A tryptophan sits in a loop just past a helix lined with small and greasy side chains, while a second helix nearby mixes leucines with charged residues. This is our site on a DNA-binding phage zinc finger domain-containing protein from Saccharopolyspora.

Target: MSLTQNEIVGVLKVATAYDGRQRGEADVAAWLDSAARAGWTYPEALEAVKDHFAFDGSWIGPAVVTKRIQARRDAAERARLAELCAAKRAELESGDADHTADPDRVRSVVEAVADRLGWQRKPKRTHAALAVACPHCQAAPGRPCARVIRRGHRAGEFVPLSTVHDSRVGAFQNGDR

Starting minibinder, 71 residues: SYKRELEYLELALKEAFRDFLSDNPDRSLSPRERLRRFRRAAEEVEEELEREARRGGGGRRRRRRRRRRRR

The two are predicted to dock like this:
């Protein structure tokens, strides 16, 4: 179900509460059209506006809302996949460890898929300090350090780093109390 | 066993898709559409491997040429 005109007015009132900009019938019409084209839901649009002003603070148009909704949907899907993959790996590892997959075959298949997609995979680095949480970016043990995006539709989102923060190395060296 | 090897491969492809969502900057496509493209690519690779198995396995030159053509 696409957003109603009243729901769009509600979204725009929230934006006005943050930036003080007046919005009229032309804004309602434009945002209603964008919401329909992009398949917004009302809760997602409200959250996108609030997130925008919590992290970015720049002028907001409907494209920013759409991109934030898409980024949030991507993050939710990645989290769901992480749970499913962790559960399946635990199941496989509880069984006969002598019958694991050939790593070279697995790598070759994944590389072939990436080639067909035009996706340049970044090699993942192993760092001993990954064993501890990062005091700078709060990355959990085993997860890469990240920097926060400061502007745009992804503001507030963490982008993984190929290295670790210096403070994470320090925490690891101090025995991670 | 062969079934367990297939399960590990399927897991690796799911992990790769998670990485694909994280690495792919093209946000003009929904996660659902990106999943469809990923699945299509995986199906094509599986079909290619199946054809190679029926012919007695693909040659090493084909694999080297694919790696070199990554440009």

Nothing here is measured; every structure and every effect is a prediction. Two binder helices meet the target. Each step makes swaps in the incumbent, the best design so far, and is judged against it. Swaps always name binder residues and carry forward only when they produce a new incumbent.

## Step 1: Positions 21 and 23

Following L21->P + D23->Y, the complex is predicted to be far less stable. In the incumbent, L21 rests against target E77 and R78, and D23 hydrogen-bonds to the target's tryptophan, W119. The variant cannot be placed reliably, so its contacts are unknown. Proline may disrupt the first helix, and tyrosine may forfeit the hydrogen bond.

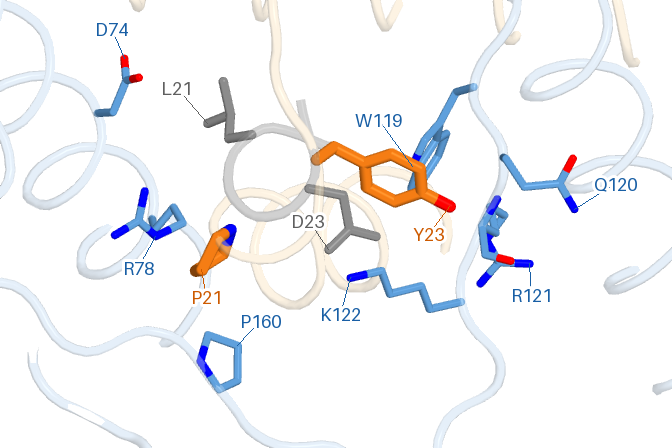
L21->P + D23->Y laid onto the earlier pose near target R78 and W119, with old side chains gray, new ones orange and target residues blue. Here and below, any dashes link polar atoms that lie close in one sampled model; some don't hold up in repeat predictions, and the text doesn't count them.

## Step 2: Positions 18 and 22

The R18->L + S22->D variant, modelled with the target, is seemingly a stronger binder and becomes the incumbent. L18 keeps the arginine's contacts with target L81 and A82, adds C85 and R143, and hydrogen-bonds to R143 through its backbone. Where serine only grazes target R78, D22 forms salt bridges with R78 and R143. Binder D19 also trades target K124 for R121 and R143. Removing a positive charge and adding a negative one plausibly suits this arginine-rich patch, though the credit cannot be divided.

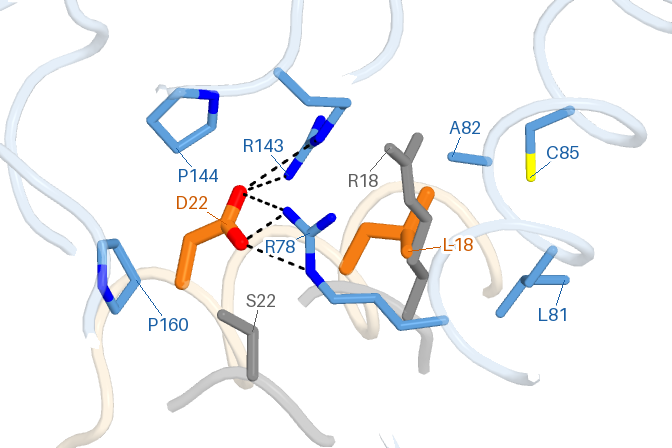
R18->L + S22->D among target R78, L81, A82, C85 and R143.

## Step 3: Positions 15 and 71

E15->M + R71->Q is expected to weaken binding. Methionine still touches target C85 but cannot reproduce the glutamate's salt bridge to R89. Binder position 71 has no lasting contact either way, which makes the missing bridge the likelier cause.

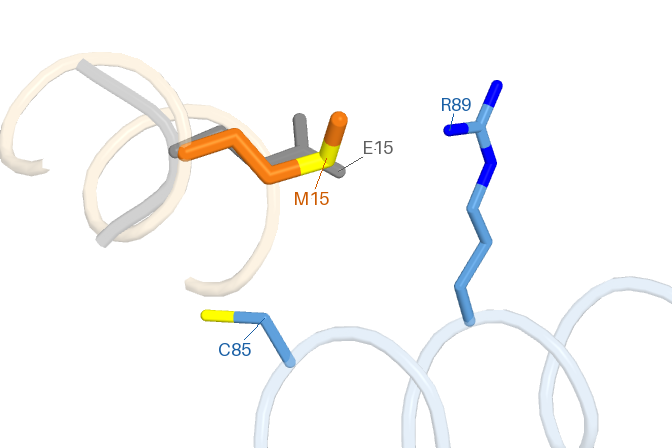
E15->M beside target C85 and R89.

## Step 4: Positions 5 and 22

Following E5->H + D22->I, the modelled complex is much less stable. Position 5 only brushes the target before and after. I22 gives up the aspartate's bridges to target R78 and R143, and binder D19 loses its own to R121 and R143. The loss of this charged network probably explains the drop.

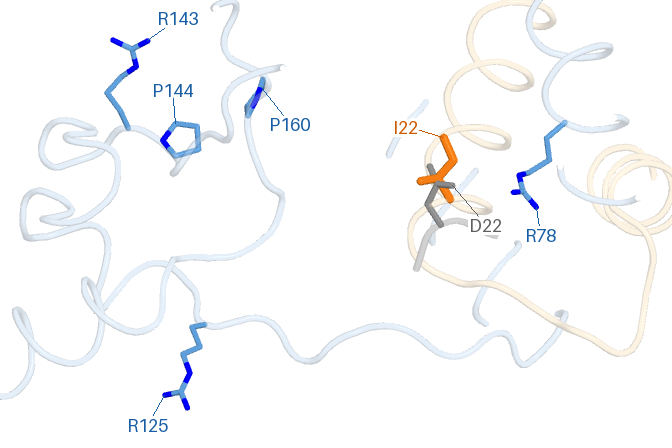
D22->I near target R78, R143 and P144.

## Step 5: Positions 18 and 41

The L18->R + A41->G variant looks a far weaker binder in the model, with no dependable placement on the target. Arginine would return positive charge to where leucine meets target R143. Glycine removes the methyl group that touches target L117 and may loosen the binder's second helix. Either could be responsible.

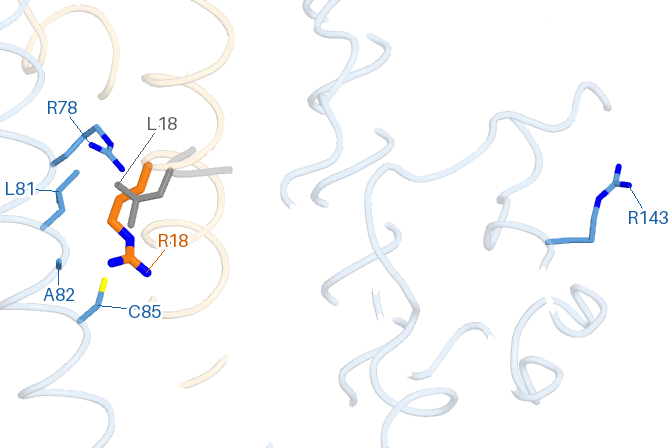
L18->R with target L81, A82, C85 and R143.

## Step 6: Positions 18 and 20

L18->F + F20->Y is expected to weaken binding greatly. F18 still covers target L81, A82 and C85 and reaches R78, but loses the packing and backbone hydrogen bond with R143. Binder L11, K14 and E15 also shed contacts, as though a bulkier ring displaces the helix. Y20 keeps the phenylalanine's partners, target L117 and W119, although its hydroxyl could carry a cost of its own.

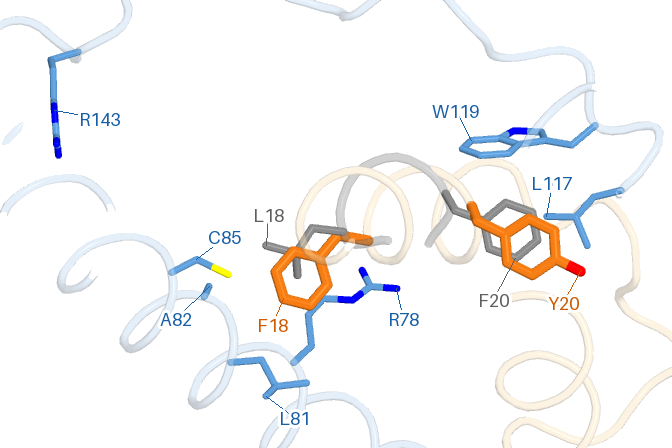
L18->F + F20->Y with target L81, L117, W119 and R143.

## Step 7: Positions 15 and 42

Following E15->L + A42->S, the computed complex is less stable. Leucine, like methionine earlier, keeps target C85 and loses the bridge to R89. Position 42 skims target V113 as either residue. Two hydrophobic replacements now suggest that the charge at 15 matters, though neither is tested alone.

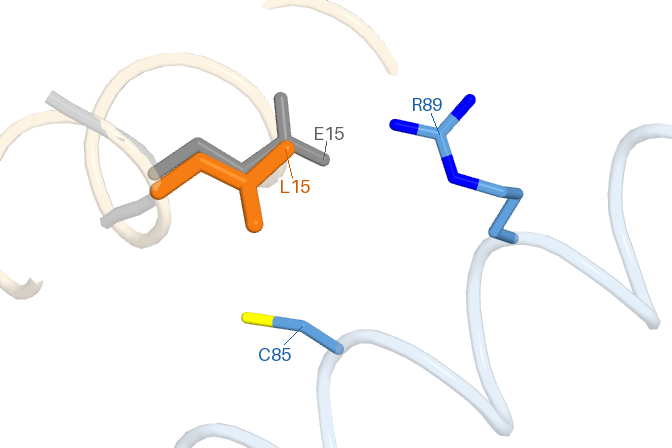
E15->L beside target C85 and R89.

## Step 8: Positions 42 and 44

Modelled in the complex, the A42->V + E44->D variant seems to bind about as well, so the incumbent stays. Valine makes fuller contact with target V113, and the shorter acid preserves the salt bridge to R116. Binder V45 slips off target R116, perhaps offsetting any gain.

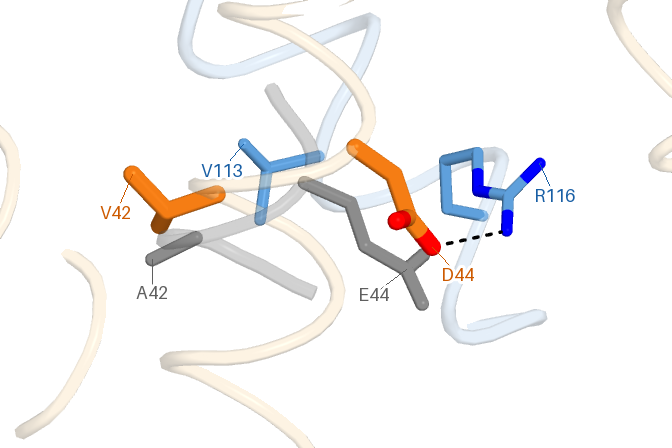
A42->V + E44->D against target V113 and R116.

## Step 9: Positions 1 and 18

S1->M + L18->I is predicted to weaken binding. M1 settles against target H99, which serine hardly reaches. I18 keeps target L81 and A82 and adds R78, but lets go of C85 and R143, while binder D19 loses its bridges to R121 and R143. New bridges to target D74 apparently do not compensate. Isoleucine branches closer to the backbone than leucine, which may suit this spot less well.

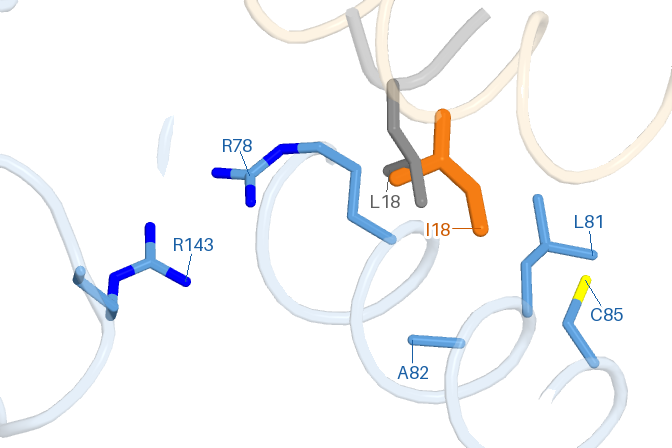
L18->I among target R78, L81, C85 and R143.

## Step 10: Positions 8 and 21

Following Y8->A + L21->F, the predicted complex is about equally stable, and neither swap is kept. Alanine retains target A101 but loses the tyrosine's packing with L92 and T100 and its hydrogen bond to the L92 backbone. F21 leans on target R78, as leucine does. The contacts do not explain why these losses cost so little.

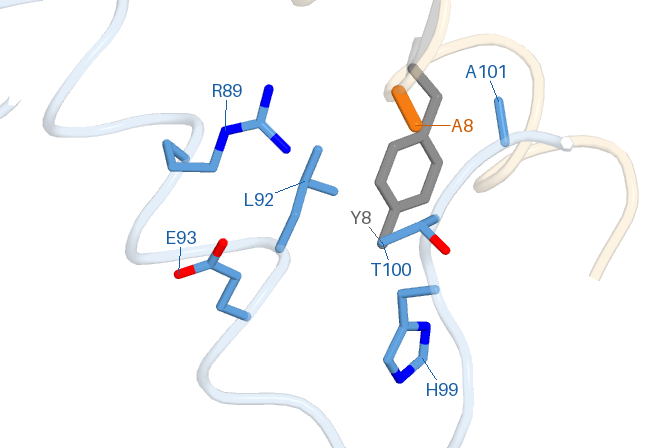
Y8->A near target L92, T100 and A101.

## Step 11: Positions 9 and 31

The modelled L9->A + P31->Q variant appears to be a stronger binder and is the new incumbent. Proline simply rests on target D74; glutamine keeps that contact and hydrogen-bonds to the D74 backbone and to E77. Meanwhile A9 surrenders most of the leucine's contact with target V106 and V109, and binder D22 loses its bridge to target R78. The new hydrogen bonds are a plausible source of the gain, but no variant isolates them.

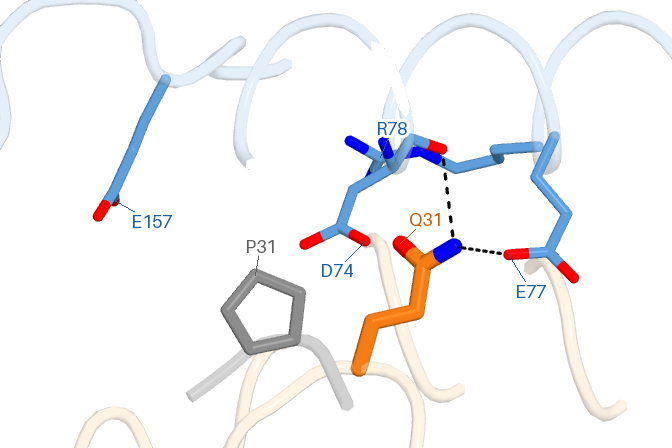
P31->Q beside target D74 and E77.

## Step 12: Positions 4 and 23

R4->N + D23->E is expected to leave binding roughly as is, and the incumbent stands. N4 loses the arginine's packing and hydrogen bond with target L92. E23 reproduces the aspartate's hydrogen bonds to target W119 and the K122 backbone, suggesting that either acid can serve here.

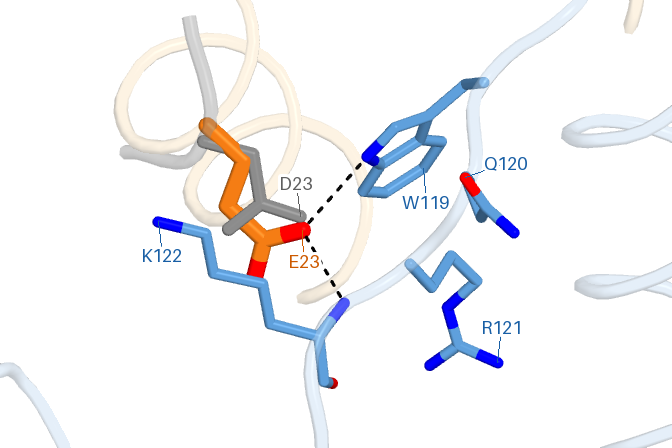
D23->E with target W119 and K122.

## Step 13: Positions 12 and 45

Following A12->E + V45->L, the complex is computed to be less stable. This is despite a new salt bridge from E12 to target R89. The glutamate also lies against the target's greasy V106, which alanine only brushes, and a charge may be costly there. L45 keeps target A112 but exchanges V113 for V109, so a poorer fit is another possibility.

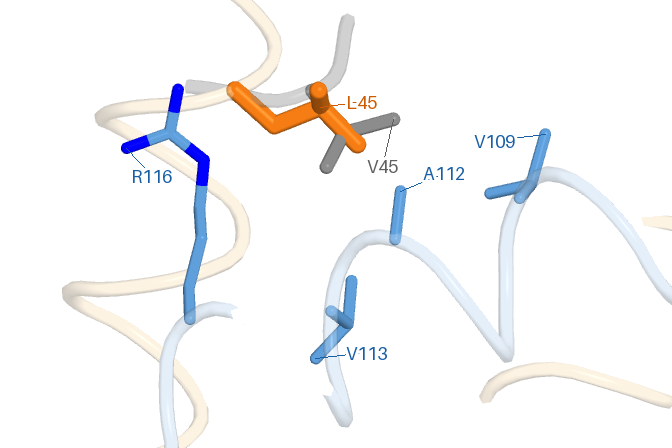
V45->L facing target V109, A112 and V113.

## Step 14: Positions 23 and 24

The D23->I + N24->D variant, as modelled, seems a much weaker binder. Isoleucine's side chain cannot hydrogen-bond, and the links to target W119 and K122 disappear. Position 24 goes from grazing target R154 to having no steady partner, so suspicion falls mainly on 23.

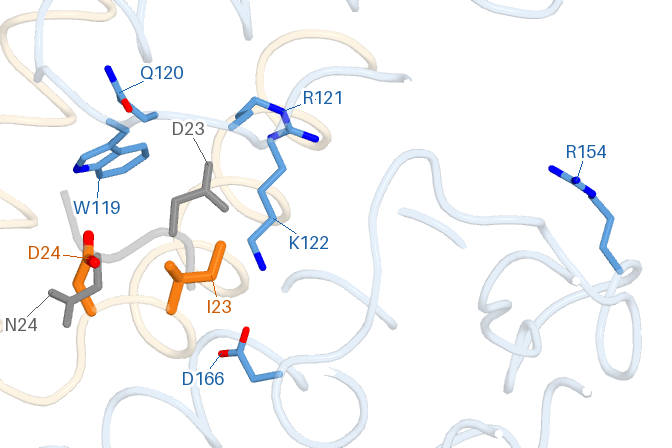
D23->I + N24->D near target W119, K122 and R154.

## Step 15: Positions 18 and 23

L18->Q + D23->W is expected to weaken binding sharply. Of the leucine's target partners, polar Q18 keeps only L81. W23 lies against target G118 and W119 but lacks the aspartate's hydrogen bonds, and binder D19 loses its bridge to target R143. Both swaps plausibly hurt.

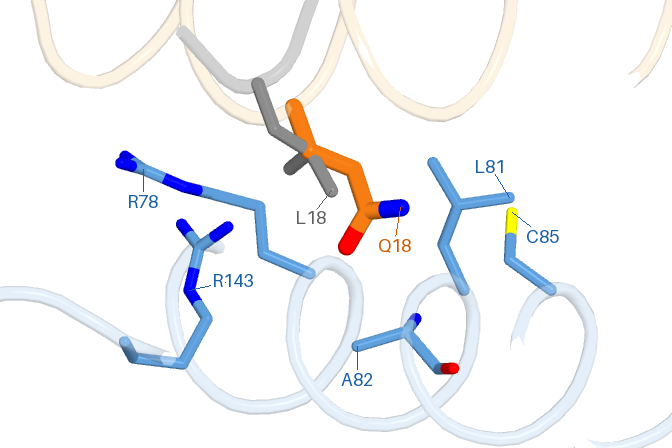
L18->Q among target R78, L81, A82 and R143.

## What the target wants

The best design carries L9->A + R18->L + S22->D + P31->Q. It is predicted to bind far better than the start, with a confidently modelled interface.

Final design: SYKRELEYAELALKEAFLDFLDDNPDRSLSQRERLRRFRRAAEEVEEELEREARRGGGGRRRRRRRRRRRR

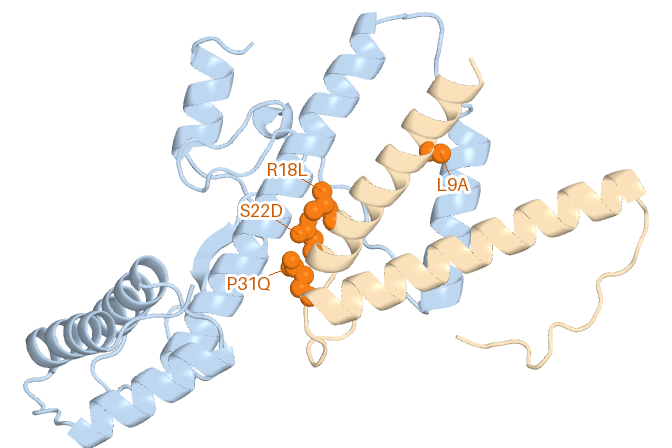
The whole final complex, with the target pale blue, the binder pale orange and side chains changed from the start as orange spheres.

The predictions favor leucine at binder position 18, between the target's L81 and A82 and its R143, followed by a cluster of acids. Binder D19 and D22 pair with target R143, while aspartate or glutamate at 23 hydrogen-bonds to target W119 and the K122 backbone. They also favor glutamate at 15, opposite target R89, and glutamine at 31, beside target D74 and E77, in company with alanine at 9. Because swaps come in pairs, each preference is an inference.

Hydrophobic contacts complete the modelled interface. Binder L11 and F17 lie along the target helix bearing L81 and C85, while binder F20, F38, A41 and V45 cover the target's A112, V113, L117 and W119. These are tested lightly or not at all. Either acid at binder 44 can meet target R116, and binder positions 4 and 8 seem tolerant of smaller side chains.

The predictions argue against charged, polar, aromatic or beta-branched replacements at 18, against hydrophobic or aromatic residues in place of the acids at 15, 22 and 23, and, more tentatively, against introducing proline or glycine within the helices. Extra contacts alone are a poor guide, since several variants gain a salt bridge and still have weaker predicted binding.